# An antibody Fv against a cytoplasmic protein

An arginine stood out among the tryptophans of this site, forming a salt bridge to the starting antibody. The target was annotated as "Cytoplasmic protein", and the sequence may cover just one domain.

Target: MQTFMPYPEFKKSAKCLDFRRLGKQRVEAMQVHRIVSGKRTEGGWINHPAVRMWWGSQDALAAYHNAMLYEWIYRGYINNMPKIPHAVDYVMPEFIGNKKFHDSHKSNLLNKDFDYYKKFGWSVERDMPYYWPVQ

Starting Fv: VH: QVHLQQSGAELMKPGASVKISCKATGYTSTDYLWEWVKQRPGHGLEWLGEISPSIGYIHYNEKFKGKATFTTDTSSNTAYMQLSSLTSEDSAVYYCSRSEFKSTDNYWGQGTSVTVSS VL: DIVMTQATPSIPVTPGESVSISCRSNKSVVQLGNLYLLYWFLQRPGQSPRLLIFRATNRASGVPDRFSGSGSGTAFTLRISRVEAADVGIYFCLQLSKTTHTFGAGTKLELK

A model of the two together, with the target as the first chain:
């Protein structure tokens, strides 16, 4: 489980994702949003670091989801998911713009599909562990 | 049902290191979180930190960073905690705890007593 | 950091009585929607802690309905109706924050 952000800008991150990551991110971002907004309470997923990093930032996460959804539709894929309403003047989480955080996501995307992601010319170490911004 | 079995009591000298084990038995998912907790008489419970091997995640309580080190052996379903440079302040009962991401269940080991003699 | 305070270190009880155990924090406990990330544990004599209440109000599996949790913000209560001898032990509250988890110092429930 992860909300991929190779770039600080949600729209730019959505535009670079391959179709498999983009399709999955729409669904996973919605599920994490349901957890951090208190709408989904079952299980222990609330404590997963990919969920915990969004504690207190549900409006920013809704904006992330909507950016993934917009890109999915723009590419011409079938969409059954609604946009998630959020405050207009939401605050970005502190990990947005952290170089180590975004580079760890670039590194892991390269590992998932090198042939697709090599075209972006990212100068990051291969095999970086994810930076979990929960410390 | 998950059961957590910790290693036996340890009597240690100051300056030594000790490694405590915690083995899970019973069926468990692959997505889980190990936690470590310290209990001293008169000091209540202190959270030492957590580790999840399936997602490459480790987080230490800042107070214990450098004192405690967490590792796992996924093949034996065992978590380890090493305490370094032992002092009398490290004399305590140490618990492992396990939470699974797919349930609200929470499991605790029986505790491991560490005594650091002066 | 969030500091959890259980102001009452010990409460003497007679079986059949009801009791309330308080837990306060110096900052608002993390809230996700209407859920507070506050937990209650019981440690019976000679035993490891056992989860009783998760997310302030939810009973863990196998916990009798005479245990209930309530509260919001910085003030939380565990209520035990019709106390039994098996309920003796130390009750701890726990908050989960993004960076750390903090226990209260505990409240001992003991028979008169």
């Amino acid at each position: 489980m992860q909300t991929f952000m190779p770039y600080p800008e949600f729209k730019k991150s959505a535009k670079c994702l391959d179709f498999r990551r983009l399709g999955k991110q729409r669904v996973e971002a919605m599920q994490v949003h349901r957890i951090v907004s208190g709408k989904r309470t079952e299980g222990g997923w609330i404590n997963h670091p990919a969920v915990r990093m969004w504690w207190g930032s549900q409006d920013a996460l809704a904006a992330y989801h909507n950016a993934m959804l917009y890109e999915w539709i723009y590419r011409g894929y079938i969409n059954n998911m609604p946009k998630i309403p959020h405050a207009v003047d939401y605050v970005m989480p502190e990990f947005i713009g952290n170089k180590k955080f975004h580079d760890s996501h670039k590194s892991n995307l390269l590992n998932k599909d090198f042939d697709y992601y090599k075209k972006f010319g990212w100068s990051v170490e291969r095999d970086m562990p994810y930076y979990w911004p929960v410390q | 049902q998950v059961h957590l079995q910790q290693s036996g009591a340890e009597l240690m000298k100051p300056g030594a290191s000790v490694k405590i084990s915690c083995k899970a038995t019973g069926y468990t998912s692959t997505d889980y979180l190990w936690e470590w907790v310290k209990q001293r008489p008169g000091h209540g419970l202190e959270w030492l930190g957590e580790i999840s091997p399936s997602i490459g995640y480790i987080h230490y309580n800042e107070k214990f960073k450098g004192k405690a080190t967490f590792t796992t052996d996924t093949s034996s379903n065992t978590a380890y905690m090493q305490l370094s440079s032992l002092t009398s302040e490290d004399s305590a009962v140490y618990y492992c705890s396990r939470s699974e991401f797919k349930s609200t269940d929470n499991y605790w080991g029986q505790g491991t007593s560490v005594t650091v003699s002066s | 950091d969030i500091v959890m305070t259980q102001a009452t270190p010990s409460i003497p009880v007679t079986p059949g009585e009801s009791v309330s155990i308080s837990c306060r924090s110096n900052k608002s406990v993390v809230q996700l929607g209407n859920l507070y990330l506050l937990y209650w544990f019981l440690q019976r004599p000679g035993q490891s802690p056992r989860l009783l209440i998760f997310r302030a109000t939810n009973r863990a599996s196998g916990v009798p309905d005479r245990f209930s949790g309530s509260g919001s913000g910085t003030a939380f209560t565990l209520r035990i109706s019709r106390v039994e001898a098996a309920d003796v032990g130390i009750y701890f509250c726990l908050q989960l924050s993004k960076t750390t988890h903090t226990f209260g110092a505990g409240t001992k429930l003991e028979l008169k």

All structures and changes in binding came from computation, not experiment. Numbering is sequential along each chain. Binder residues are labelled heavy or light, and all others belong to the target. Each candidate derived from the best design so far, the parent sequence.

## The heavy loops and light CDR1

Candidate 1 combined heavy H59K/F101K with light G33F. Heavy H59 had touched Q135, heavy F101 had lain against W45 and H48 with backbone bonds to G44 and W45, and light G33 had skimmed V36–G38. The predicted interaction was weaker than the parent sequence's. Heavy K59 kept only faint contacts, light F33 met S37, and heavy K101 reached M1 and Q31 in a shifted pose. Losing heavy CDR3's backbone pairing with G44 probably hurt.

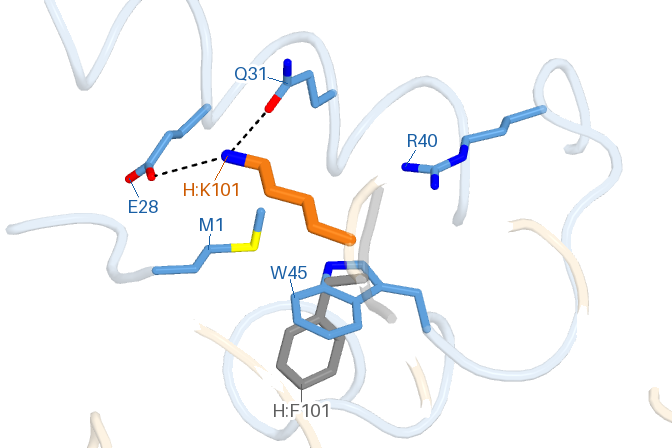
Heavy F101K near M1, Q31 and W45, with the old binder overlaid on the new pose (old side chain gray, new orange, target blue). These views use one predicted model apiece and draw its polar contacts as dashes; some don't hold up in repeat predictions, and the text doesn't count them.

Candidate 2 carried heavy Y57I/K102H and light L96T/S97N. Heavy Y57 had covered P49, W132 and V134 and hydrogen-bonded to R52, heavy K102 had touched W45, and both light residues had grazed W55. Computed affinity was far lower. No reliable pose emerged, though losing the ring over a nonpolar patch was a plausible cause.

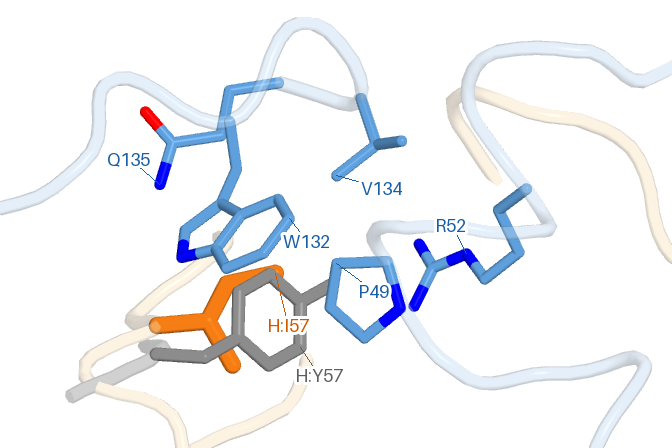
Heavy Y57I beside P49, R52, W132 and V134.

Candidate 3 joined heavy F101S, at the W45 contact, to light L32Y/L37M, where both leucines had rested on I46 and W55. The modelled binder gripped far worse. Its placement was uncertain, but disturbing both hydrophobic patches together may have been costly.

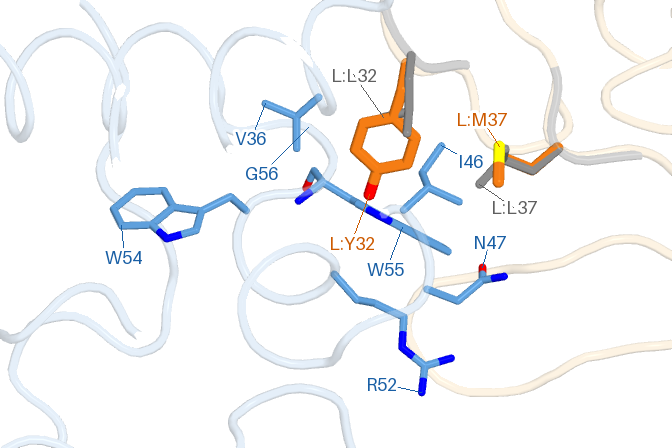
Light L32Y/L37M overlaid on the earlier pose, near V36, I46 and W55.

Candidate 4 introduced heavy Y57D and light L32V/T99S, whose predecessors had touched the P49 patch, the V36 patch and Q135, respectively. The model indicated a much weaker interface. It gave no dependable geometry, although a carboxylate would presumably suit the nonpolar P49 patch poorly.

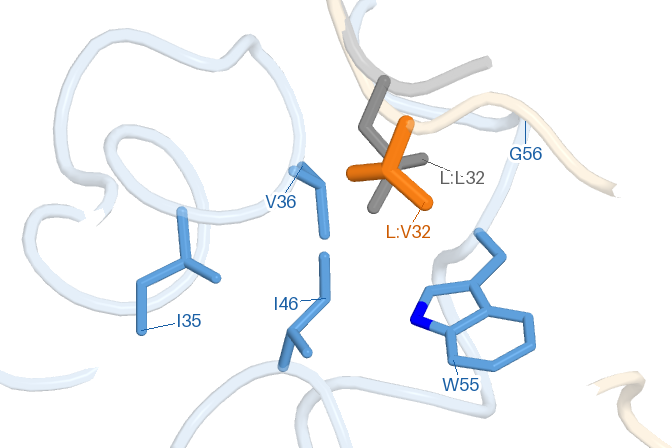
Light L32V beside V36, I46 and W55.

Candidate 5 carried heavy I55Y and light L32I/G33S/L37Y. Heavy I55 had leaned on H48 and P49, while the light residues had faced V36–G38, I46 and W55. These replacements were predicted to make binding far less potent. Heavy Y55 hydrogen-bonded to H48, and light I32 and S33 met S37 and G38, respectively. However, light Y37 left W55, and bonds to the W45 and G43 backbones disappeared, possibly outweighing the gains.

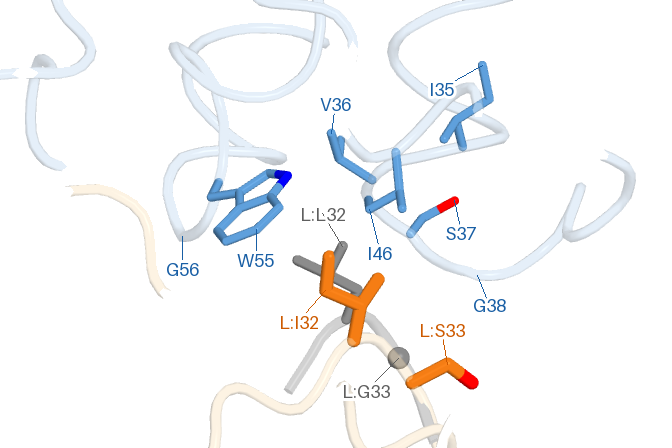
Light L32I/G33S near V36, S37, G38 and W55.

## Around the T41–G44 loop and R52

Candidate 6 introduced light L32F/G33I/R55G. The first two positions had adjoined V36, while light R55 had touched I46 and hydrogen-bonded to the T41 and G43 backbones. The computed interaction was far weaker. No pose could be trusted, but glycine has no side chain to supply those bonds, which may have contributed.

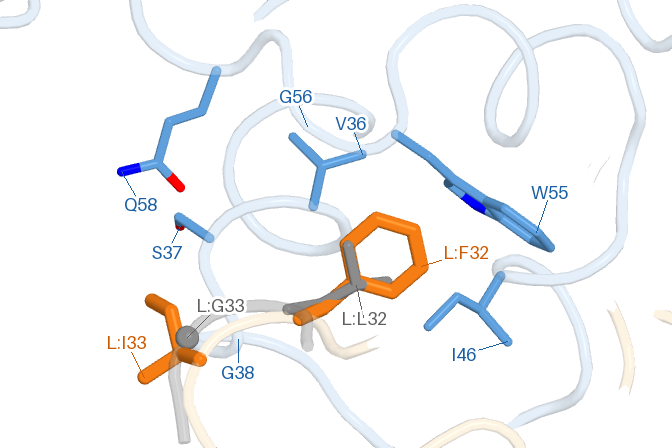
Light L32F/G33I near V36, G38, I46 and W55.

Candidate 7 combined heavy E50K/F101Y/S103Q with light L32Y. Heavy E50 had formed the salt bridge to R52, heavy F101 and S103 had paired with the G44 backbone, and light L32 had touched V36. Predicted affinity was much lower. The complex was unresolved, leaving repulsion between the new lysine and R52 as one suspect.

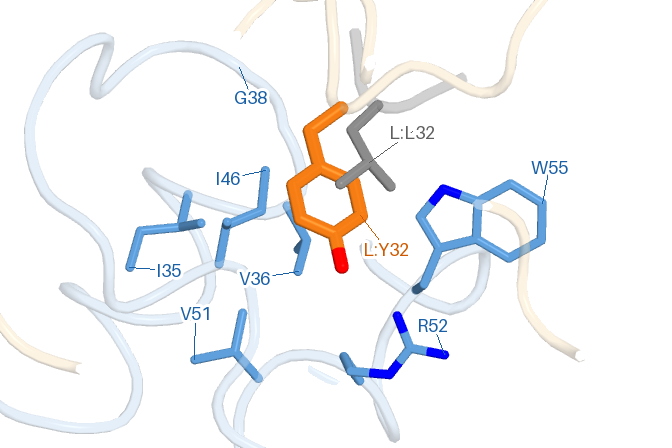
Light L32Y among V36, I46, R52 and W55.

Candidate 8 carried light G33L/R55K/L96F. The glycine had skimmed V36–G38, the arginine had held T41 and G43, and the leucine had grazed N47 and W55. The modelled grip was worse. Light L33 settled against S37 and G38 and light F96 against N47, while light K55 kept only the T41 bond. These contacts did not single out a cause.

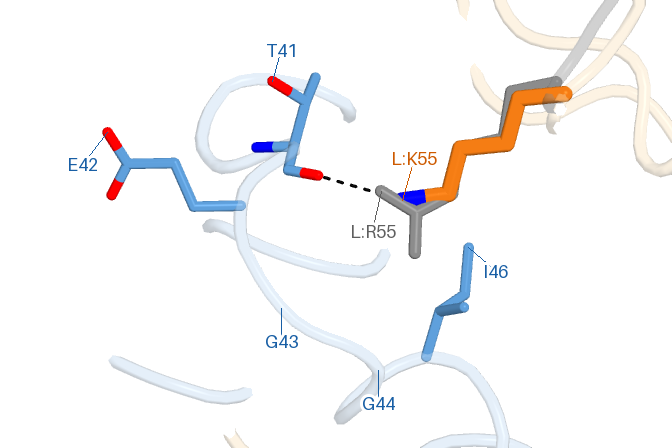
Light R55K beside T41, G43 and I46.

Candidate 9 brought heavy H59L and light L32F/L96I/K98W. Heavy H59 had touched Q135, both light leucines had faced W55, and light K98 had lain along R52 while bonding to the M53 backbone. In the model, the interface weakened greatly. Light F32 and I96 kept their neighbours, and light W98 spread onto W55 and V134. Heavy L59 and light T99 lost Q135, however, and heavy F101 lost its backbone pairing with W45, suggesting that added bulk unsettled the fit.

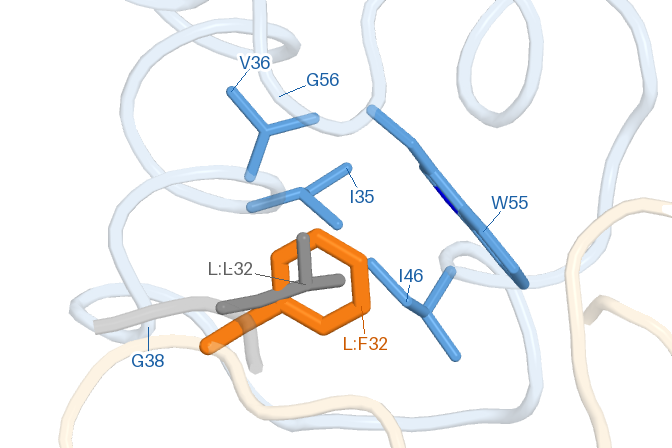
Light L32F beside V36, I46 and W55.

Candidate 10, still built on the starting Fv, paired heavy T104P with light R55K. The threonine had touched G43, and the arginine T41, G43 and I46. Binding was predicted to be more potent, and this became the parent sequence. Heavy P104 only skimmed G43 and G44, while light K55 both bonded to and rested on T41. Light L35, F54 and L96 gained contact with G38, T41 and W55, respectively. Proline may have steadied heavy CDR3, but neither replacement was tested alone, and the same lysine had appeared in the unsuccessful candidate 8.

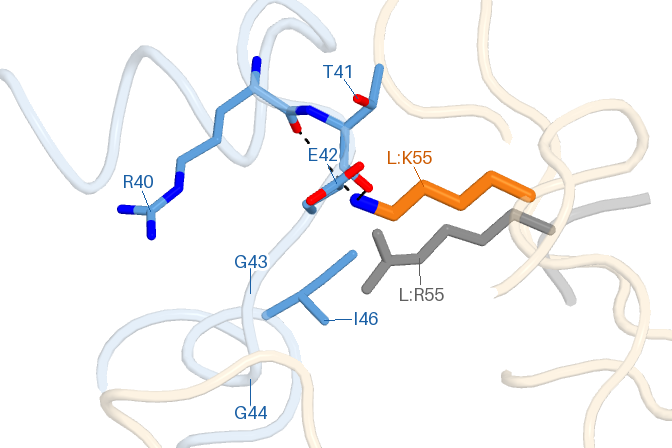
Light R55K along R40–G44 and I46.

## The W132–Q135 stretch and the W55 face

Candidate 11 carried heavy G56Q/Y57F and light T99S. The glycine had grazed W132, the threonine had touched Q135, and the tyrosine had covered P49, W132 and V134, by now without its R52 bond. The predicted interaction was stronger, and all three replacements were carried forward. Heavy Q56 reached P129, heavy F57 preserved the ring's contacts, light S99 brushed V134, and light K98 gained W55. The hydroxyl seemed dispensable, and the wider footprint may have helped.

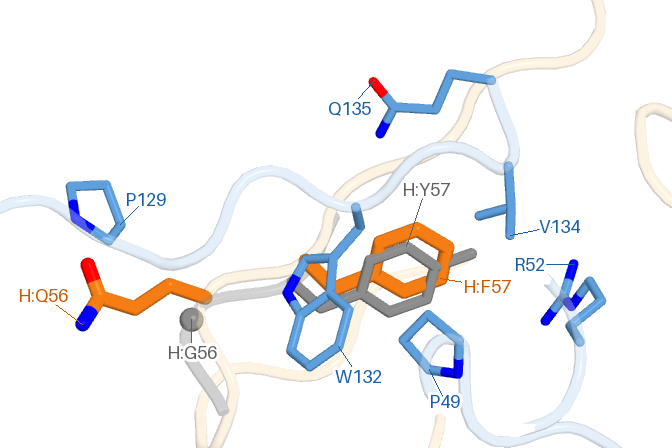
Heavy G56Q/Y57F near P49, P129, W132 and V134.

Candidate 12 introduced heavy H59W/F101I and light K98M/S99W. The heavy residues had touched Q135 and the W45 patch, light K98 had bonded to M53, and light S99 had brushed V134. Computed affinity fell far below the parent sequence's. Without a credible pose, crowding by the new tryptophans and loss of the ring on W45 remained conjectures.

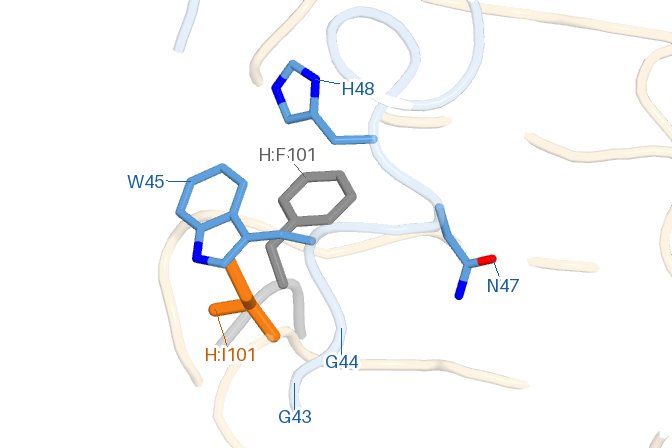
Heavy F101I overlaid on the earlier pose, near G44, W45 and H48.

Candidate 13 paired heavy I58L, at a position without stable contact, with light L37F, where leucine had touched I46 and W55. The binder was predicted to grip worse. Light F37 kept both partners and heavy L58 grazed Q135. Light F54 lost T41, but light V30 and K98 gained contacts, so the cause was unclear.

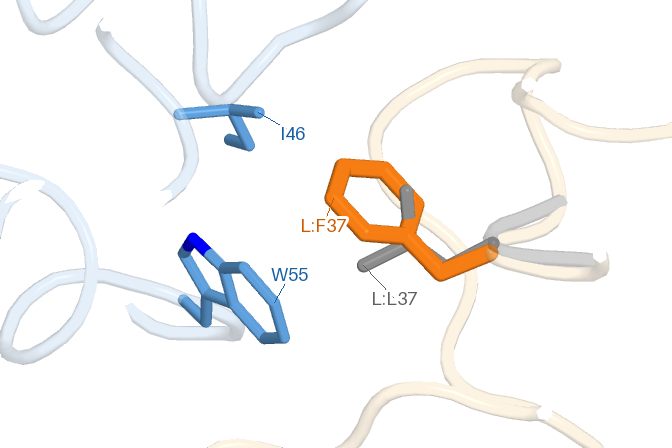
Light L37F beside I46 and W55.

Candidate 14 combined heavy D31G with light L32I/L37V/F54W. The aspartate had skimmed W45, the leucines had touched I46 and W55, and light F54, in the framework, had rested on T41 and E42. The modelled interface weakened. Light I32 kept its partners, but heavy G31 made no lasting contact, light V37 lost I46, and light W54 only grazed T41. Looser packing along the light chain was a likely reason.

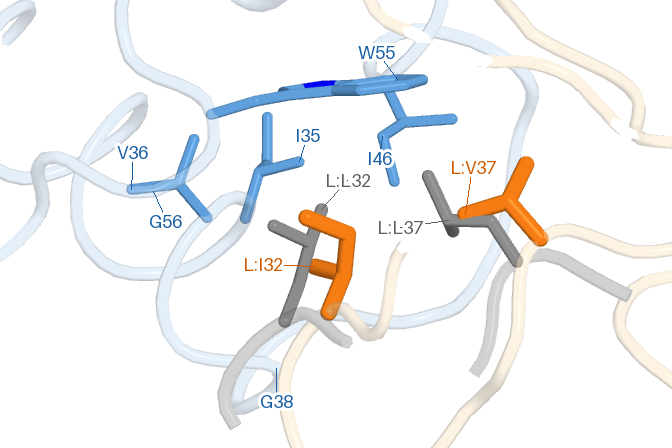
Light L32I/L37V near V36, I46 and W55.

## The N47–R52 segment

Candidate 15 carried heavy N106Q and light N34R/L96R/S97T. Neither asparagine had made steady contact, while light L96 had rested on W55 and light S97 had brushed it. Predicted binding became more potent, making this the parent sequence. Light R96 kept W55 and hydrogen-bonded to N47, whereas the other replacements added no contacts. Heavy F101 gained N47 and light K98 a backbone bond to R52, although their bonds to G44 and M53 lapsed. Arginine's long stem and polar tip plausibly helped, but its effect was not isolated.

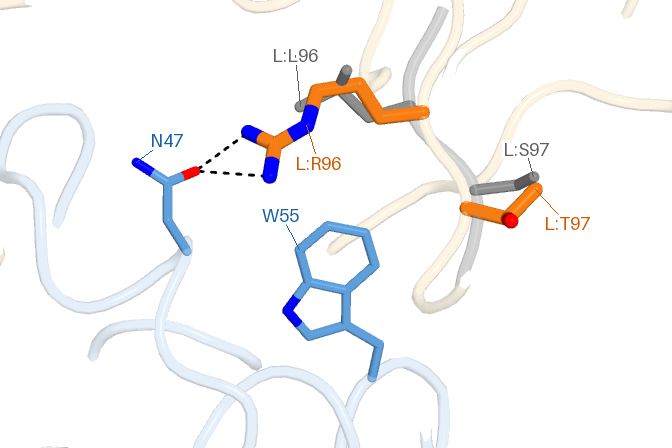
Light L96R/S97T beside N47 and W55.

Candidate 16 introduced heavy E50I/F57E and light L37I. The old residues had supplied the R52 salt bridge, the ring over P49, W132 and V134, and a W55 contact, respectively. The computed interaction was far weaker. No convincing arrangement emerged, though removing both the original salt bridge and the ring probably mattered.

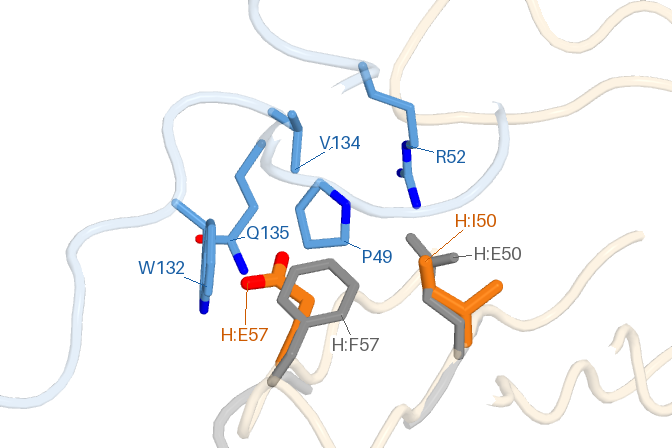
Heavy E50I/F57E overlaid on the earlier pose, near P49, R52 and W132.

## The whole interface

Candidate 15 was best overall, with far better predicted binding than the start. It carried heavy G56Q/Y57F/T104P/N106Q and light N34R/R55K/L96R/S97T/T99S.

Final Fv: VH: QVHLQQSGAELMKPGASVKISCKATGYTSTDYLWEWVKQRPGHGLEWLGEISPSIQFIHYNEKFKGKATFTTDTSSNTAYMQLSSLTSEDSAVYYCSRSEFKSPDQYWGQGTSVTVSS VL: DIVMTQATPSIPVTPGESVSISCRSNKSVVQLGRLYLLYWFLQRPGQSPRLLIFKATNRASGVPDRFSGSGSGTAFTLRISRVEAADVGIYFCLQRTKSTHTFGAGTKLELK

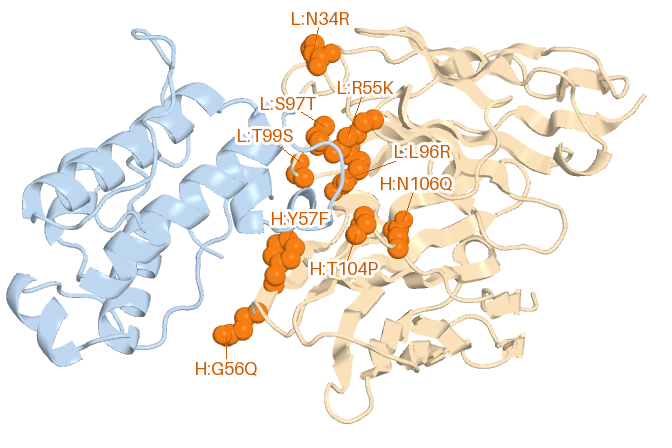
The final complex, with the target pale blue, the binder pale orange and side chains differing from the start as orange spheres.

On the heavy chain, the predictions favored an acid at position 50 facing R52, an aromatic ring at 57 over P49, W132 and V134, and isoleucine at 55 beside H48. Heavy F101 and S103 supplied backbone pairing with W45 and G44, and the phenylalanine ring covered W45 and H48.

On the light chain, they favored leucines at 32 and 37 against W55, and long basic side chains at 55 for the T41 backbone, 96 for N47 and 98 along R52.

They disfavored candidates that removed heavy E50, lost the ring at heavy 57, or replaced heavy F101 or light L32, L37 or K98, even conservatively. Because replacements always came in groups, each positional preference remained an inference.